The target is odorant-binding protein 13 from Ditrysia.

Target sequence: MCWKQFLFIVFICGSHALSRQQLRKTGNIMKKSCMGKIKDVTEEQVAAATIGQFIEDKNVMCYLACIYQLSGLVKNGKFSYDAAIKQVDIMYPPDMKEAFKQSVTNCKGIADKYKDLCEVAFYITRCIYEDNPSNFVV

Starting nanobody, numbered sequentially along the chain: DVQLVESGGGLVQPGGSLRLSCAASESAISKYVMAWYRQGPGEQRELVAVITYDGITAYADSVKGRFTISRDNAKNMVYLLMSNLRPEDTAVYYCNRNFRGPWGQGTQVTVSS

Structure prediction before any mutation:
Amino acid sequence: MCWKQFLFIVFICGSHALSRQQLRKTGNIMKKSCMGKIKDVTEEQVAAATIGQFIEDKNVMCYLACIYQLSGLVKNGKFSYDAAIKQVDIMYPPDMKEAFKQSVTNCKGIADKYKDLCEVAFYITRCIYEDNPSNFVV
Amino acid sequence: DVQLVESGGGLVQPGGSLRLSCAASESAISKYVMAWYRQGPGEQRELVAVITYDGITAYADSVKGRFTISRDNAKNMVYLLMSNLRPEDTAVYYCNRNFRGPWGQGTQVTVSS
Repeated sequence: MCWKQFLFIVFICGSHALSRQQLRKTGNIMKKSCMGKIKDVTEEQVAAATIGQFIEDKNVMCYLACIYQLSGLVKNGKFSYDAAIKQVDIMYPPDMKEAFKQSVTNCKGIADKYKDLCEVAFYITRCIYEDNPSNFVV
Repeated sequence: DVQLVESGGGLVQPGGSLRLSCAASESAISKYVMAWYRQGPGEQRELVAVITYDGITAYADSVKGRFTISRDNAKNMVYLLMSNLRPEDTAVYYCNRNFRGPWGQGTQVTVSS
């Protein structure tokens, strides 16, 4: 139906999703904001986490908790599995979504092991990386 | 399915101020992260500001210190107070719930002398 209109109408289909570049820019804003809030976290520590080197440092853990909060993964002070699955559907390319959701599912039990959101965010993130390192190509 | 309606845009001189509003339909926003995006001519939408349901905020470097995002959950409203506006702030501004579509029409902000 889009092409049967004889007037020269450009139909923009699929304009609802963010591109990978837009999501990367959004993530950079969150990184800068969370580094400002967690003043003792360093660029080196954050960079290490992005390549799967998880330094067990409270500042790194709370930095990741801040990222989780800004990403909408935290409800009522707690990690939300349902929110995390929905965000994977929004943020990840179709070819990565199912593997990432499986890793989130495999790692969700970690949220019950810790009371501190900083520790929850850190150990869930590490578990997701160790479950499938390809999850970290975003 | 939420509908977001942006308003409050207009023509303003450099150094001026505007307050953008976003009215949400149907569903309460209280459980969601809310955001403002903008799209300049020939550009992709880019994030301007984020606010969590409990008030944690983040801003793009280009607007930090000049723009303030806020929310009124009881009224289902999100706001963007823009101060000290510059020509490079010229864009269509879009409200967004939880980083997902659909997008509304947006509200045009034009900063020109």

Every structure and binding effect described here is computed rather than measured.

Step 1. In CDR3, binder F99 packs against target M30 and S71, while G101 grazes target H16. Do F99L and G101A make the binder stick better in the model?

Result: No, predicted binding is much worse. No reliable pose emerges, so either the lost aromatic ring or a stiffer loop could be responsible.

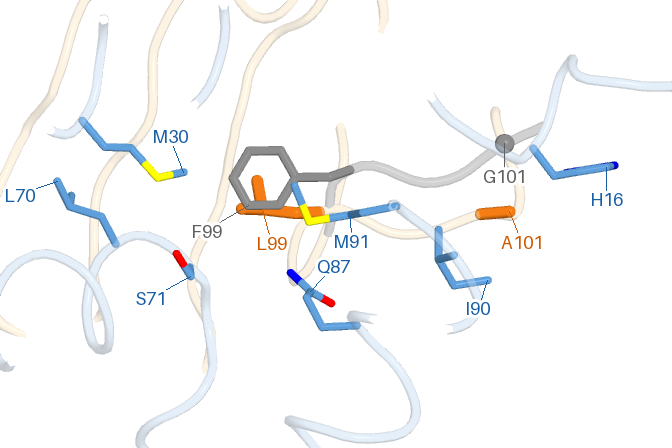
F99L and G101A with target H16, M30 and S71, showing old side chains in gray, new ones in orange and target residues in blue. Here and below, any dashes link polar atoms that lie close in one sampled model; only those that persist from model to model count as bonds in the text.

Step 2. Binder A58 in CDR2 rests on target L70, N98 in CDR3 hydrogen-bonds to target Q87, and F99 meets target M30 and S71. What is the net predicted effect of A58P, N98V and F99G?

Result: A large net loss, again without a dependable pose. Glycine removes the ring and proline constrains the backbone, but their effects cannot be separated.

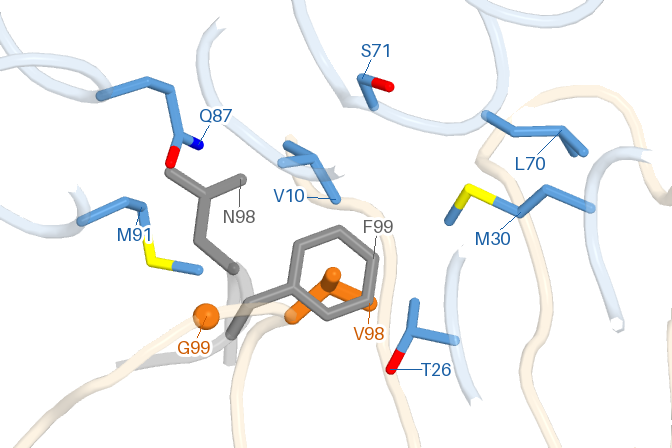
F99G and N98V with target M30, S71 and Q87.

Step 3. Binder K31 in CDR1 only brushes target K75. Does K31D leave predicted binding intact?

Result: Yes, and it improves it, so K31D enters the working design. D31 still only brushes K75, but replacing a positive charge near that lysine with a negative one plausibly eases repulsion. Binder Y53 gains packing and a hydrogen bond at target G72, while W103 loses its hydrogen bond to the target H16 backbone.

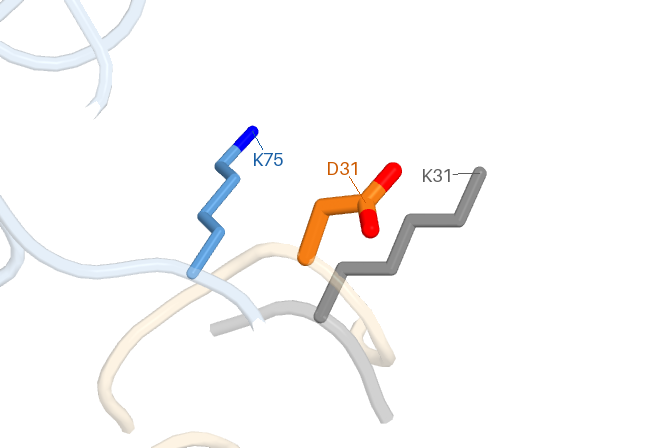
K31D with target K75.

Step 4. In CDR2, V50 grazes target L70, and Y53 lies against target G72, V74 and K75, hydrogen-bonding to the G72 backbone. In CDR3, R100 packs on target I90 and bonds to its backbone. Do V50L, Y53S and R100Y affect modelled binding?

Result: They seem to: it improves, and all three are kept. L50 reaches target M30, Y100 retains the packing on I90, and binder A60 settles against target I29. S53 keeps only a light touch on K75. Better nonpolar packing may outweigh the lost contacts, though no mutation can be credited alone.

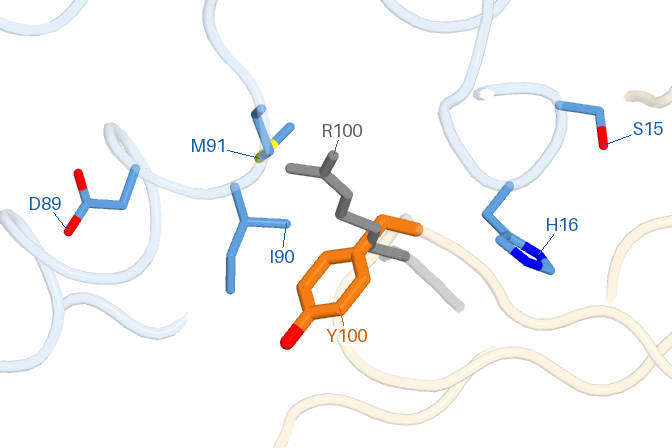
R100Y with target H16, I90 and M91.

Step 5. Binder L50 packs on target M30, Y59 skims target I29, and G101 shares a backbone hydrogen bond with target H16. Are L50Y, Y59I and G101H predicted to tighten binding?

Result: No, modelled binding is far worse, and the binder cannot be placed with confidence. Larger side chains at 50 or 101 may crowd the interface, but there are no contacts to confirm this.

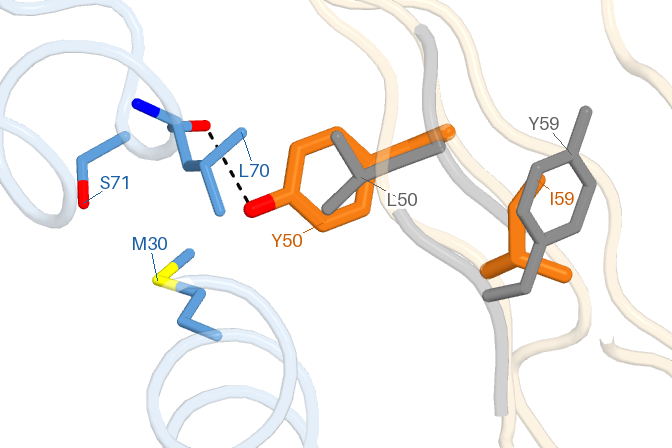
L50Y and Y59I with target M30, L70 and S71.

Step 6. Along CDR2, L50 meets target M30, T52 meets target L70, and the T57 backbone hydrogen-bonds to target K37. What is the net computed effect of L50I, T52L and T57G?

Result: A large net loss, with no trustworthy pose. Changing branching, bulk and flexibility together may disturb how CDR2 fits against the target helices.

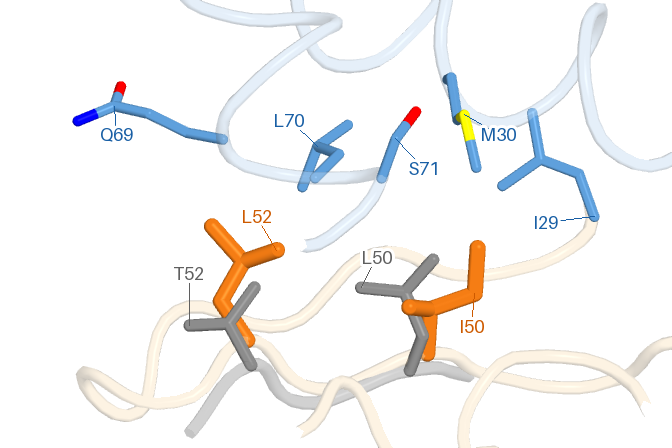
L50I and T52L with target M30, Q69 and L70.

Step 7. Binder A58 sets its methyl group against target L70. Does predicted binding survive A58G intact?

Result: No, it is severely impaired. G58 only skims target I29 and S33, and binder Y32 loses a hydrogen bond to target K86. The methyl probably fills a small space beside L70, and glycine may also loosen the backbone.

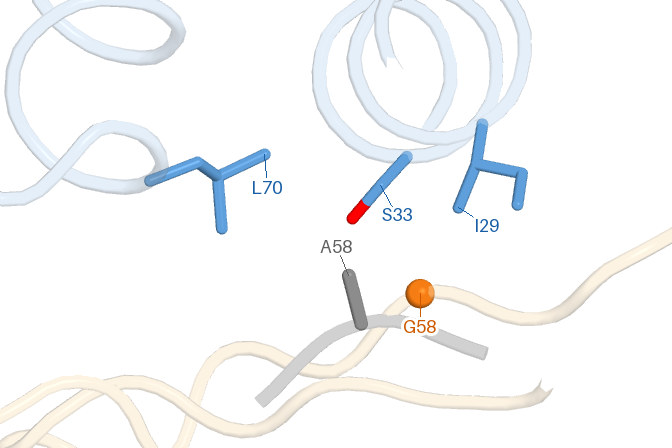
A58G with target I29, S33 and L70.

Step 8. Binder P102, in CDR3, leans on target H16. Does P102L affect modelled binding?

Result: It doesn't appear to, and the working design keeps proline. L102 finds no lasting contact. Binder N98 regains its hydrogen bond to target Q87, while binder Y32, Y37 and L50 lose contacts with target K86, L18 and M30, respectively. The proline's contact with H16 seems dispensable.

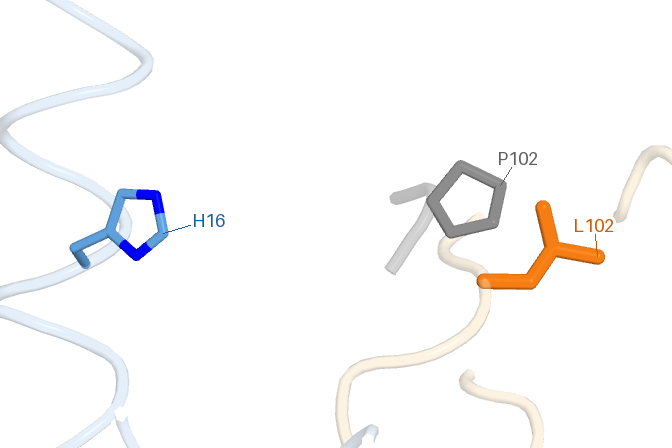
P102L with target H16.

Step 9. Binder V33 in CDR1 lightly touches target L70, S71 and G72. Is V33A expected to help the binder stick?

Result: No, predicted binding is much worse. A33 has no stable contact, binder F99 leaves target S71, and framework Y37 loses a hydrogen bond to target T26. New contacts from binder I56 to target L70 and from G101 to target H16 do not compensate. Valine may brace the neighbouring loops, which would explain why so light a contact matters.

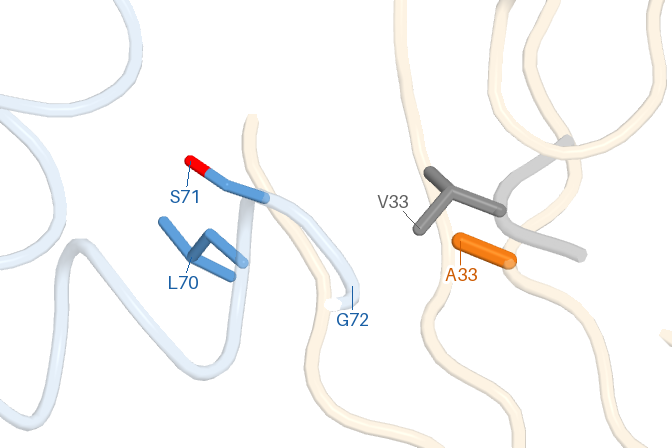
V33A with target L70, S71 and G72.

Step 10. Binder I56 in CDR2 packs against target Q69. What is the net predicted effect of I56H?

Result: Essentially none, so the mutation is not adopted. H56 keeps the packing and adds a hydrogen bond to Q69, while binder Y32 loses its bond to target K86. The new bond may simply replace bonds to water.

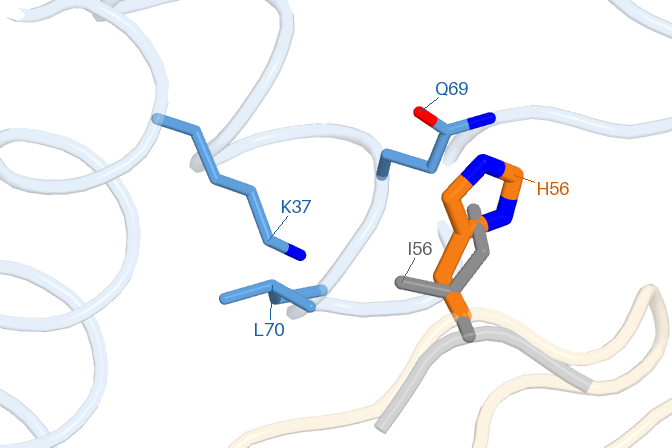
I56H with target K37, Q69 and L70.

Step 11. Binder I56 rests on target Q69, and N98 makes only slight contact with target Q87. Do I56L and N98L leave computed binding intact?

Result: Yes, and they improve it, so both join the working design. L56 stays on Q69, L98 packs against target M30, and binder F99 gains target L23 and Q87. Binder Y32 and Y37 lose contacts with target K86, L18 and T26. A more continuous hydrophobic patch around M30 is a plausible cause, although neither mutation is tested alone.

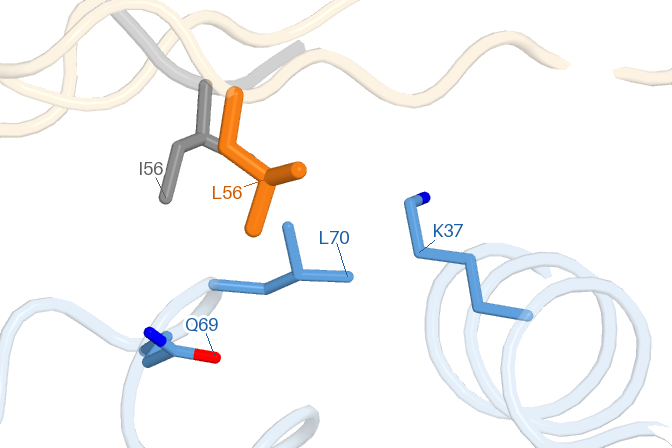
I56L with target K37, Q69 and L70.

Step 12. Binder T52 packs on target L70, Y59 brushes target I29, and G101 brushes target A17. Do T52G, Y59F and G101Y affect predicted binding?

Result: They seem to: it weakens. G52 loses steady contact, and F59 still just brushes I29. Y101 packs on target A17 and L18 and bonds to the A17 backbone. Binder L50 and A58 pick up L70, and D54 bonds to target Q69. These gains do not explain the decline, which may reflect losing threonine at 52 or glycine's flexibility at 101.

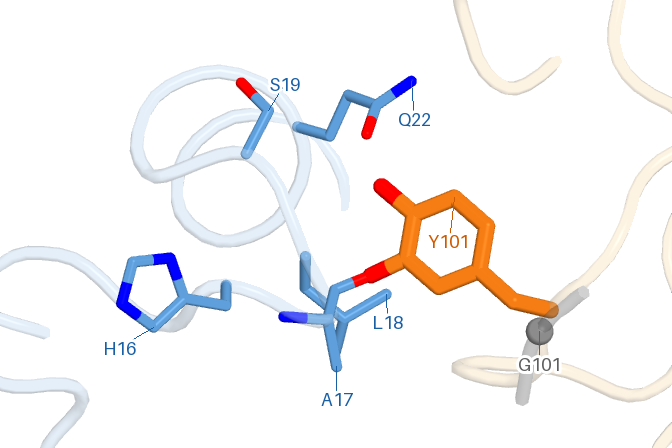
G101Y with target H16, A17 and L18.

Step 13. Binder L56 lies on target Q69, and L98 on target M30. Do L56I and L98F give a better hold in the model?

Result: No, predicted binding is worse. I56 keeps Q69, and F98 covers target T26 as well as M30, but binder L50 loses M30 and F99 loses T26. The larger ring may displace its neighbours, though the return to isoleucine could also contribute.

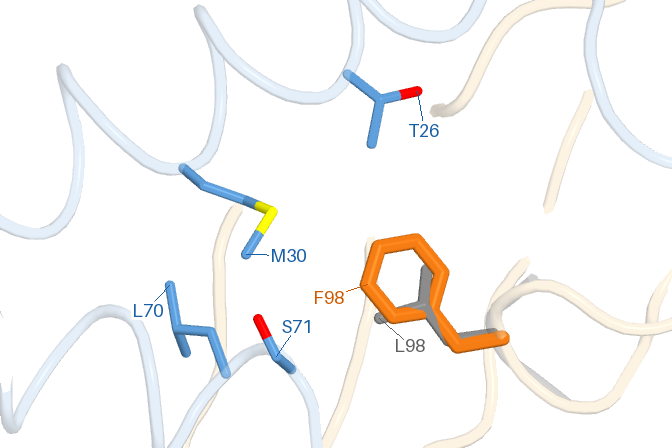
L98F with target T26, M30 and L70.

Step 14. The backbone of binder D31 hydrogen-bonds to target K75, while A58 sits lightly against target I29, S33 and L70. What is the net modelled effect of D31F and A58L?

Result: A net loss. The binder adopts a different pose, with F31 on target Q69 and L58 on target K25. Leucine may be too large for the space alanine occupies, and the negative charge near K75 is also gone.

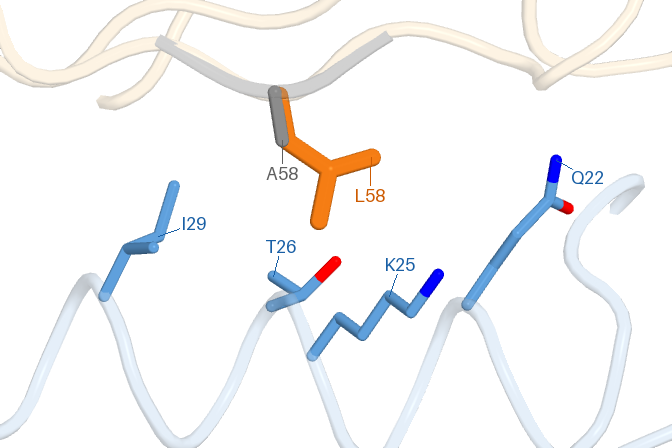
A58L with target Q22, K25, T26 and I29, with the old binder laid onto the new pose.

Step 15. Binder T52 meets target L70, Y59 grazes target I29, and F99 nestles among target L23, T26, M30, Q87, I90 and M91. Do T52D, Y59V and F99V leave predicted binding intact?

Result: No, they impair it greatly. V99 packs only on target L18, D52 just touches target Q69, and V59 still grazes I29. Binder L50 gains L70 and the T57 backbone bonds to target S33. Vacating the ring's pocket and putting a charge near nonpolar L70 are both plausible costs.

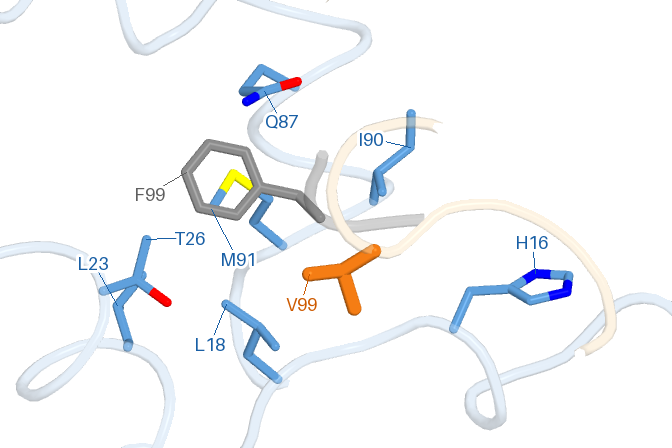
F99V with target L18, L23, I90 and M91.

Step 16. Binder F99 fills the pocket lined by target L23, T26, M30, Q87, I90 and M91. Does F99V alone affect computed binding?

Result: It seems to: predicted binding weakens. V99 retains only I90 and M91, suggesting that valine is too short to span the pocket. The loss is smaller than in step 15, so T52D, Y59V or both probably add to the damage there.

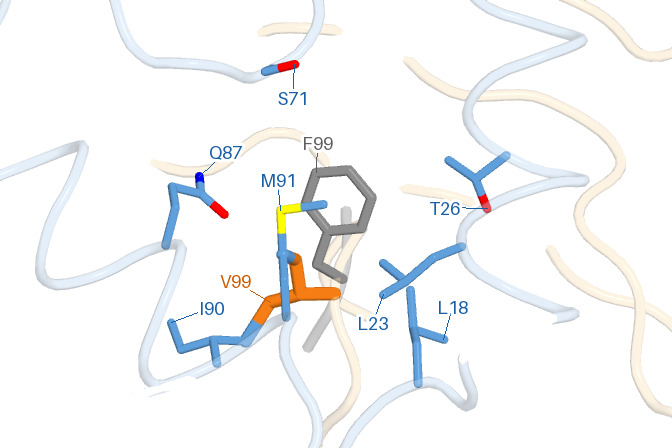
F99V with target L23, T26, I90 and M91.

The best design is the one from step 11, carrying K31D, V50L, Y53S, I56L, N98L and R100Y. It has a confidently modelled interface and is predicted to bind far better than the starting nanobody.

Final sequence: DVQLVESGGGLVQPGGSLRLSCAASESAISDYVMAWYRQGPGEQRELVALITSDGLTAYADSVKGRFTISRDNAKNMVYLLMSNLRPEDTAVYYCNRLFYGPWGQGTQVTVSS

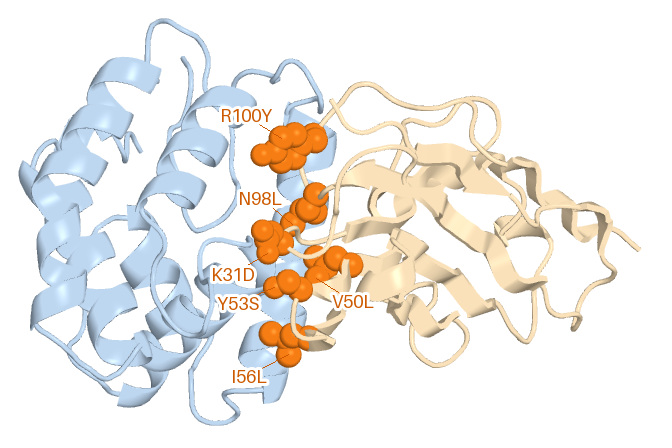
The final complex, with the target in pale blue, the binder in pale orange and side chains that differ from the start as orange spheres.

The predictions favor a closely fitted hydrophobic centre on this target. Binder F99 spans the pocket between target L23, M30 and M91, leucines at 50 and 98 pack on M30, and Y100 covers I90. Around this centre, the modelled fit favors valine at 33, alanine at 58, threonine at 52 against target L70, and an acidic residue at 31 near target K75. Position 56, on target Q69, is more tolerant and ends as leucine. The framework contributes too: L47 and A60 pack on target I29, W103 packs on L18, the R45 backbone bonds to Q22, and D61 forms a salt bridge with K32.

The predictions argue against shrinking binder V33, A58 or F99. They also caution against replacing T52 or G101, enlarging A58, or putting aromatic rings at 50 or 98, though those changes appear only in combinations.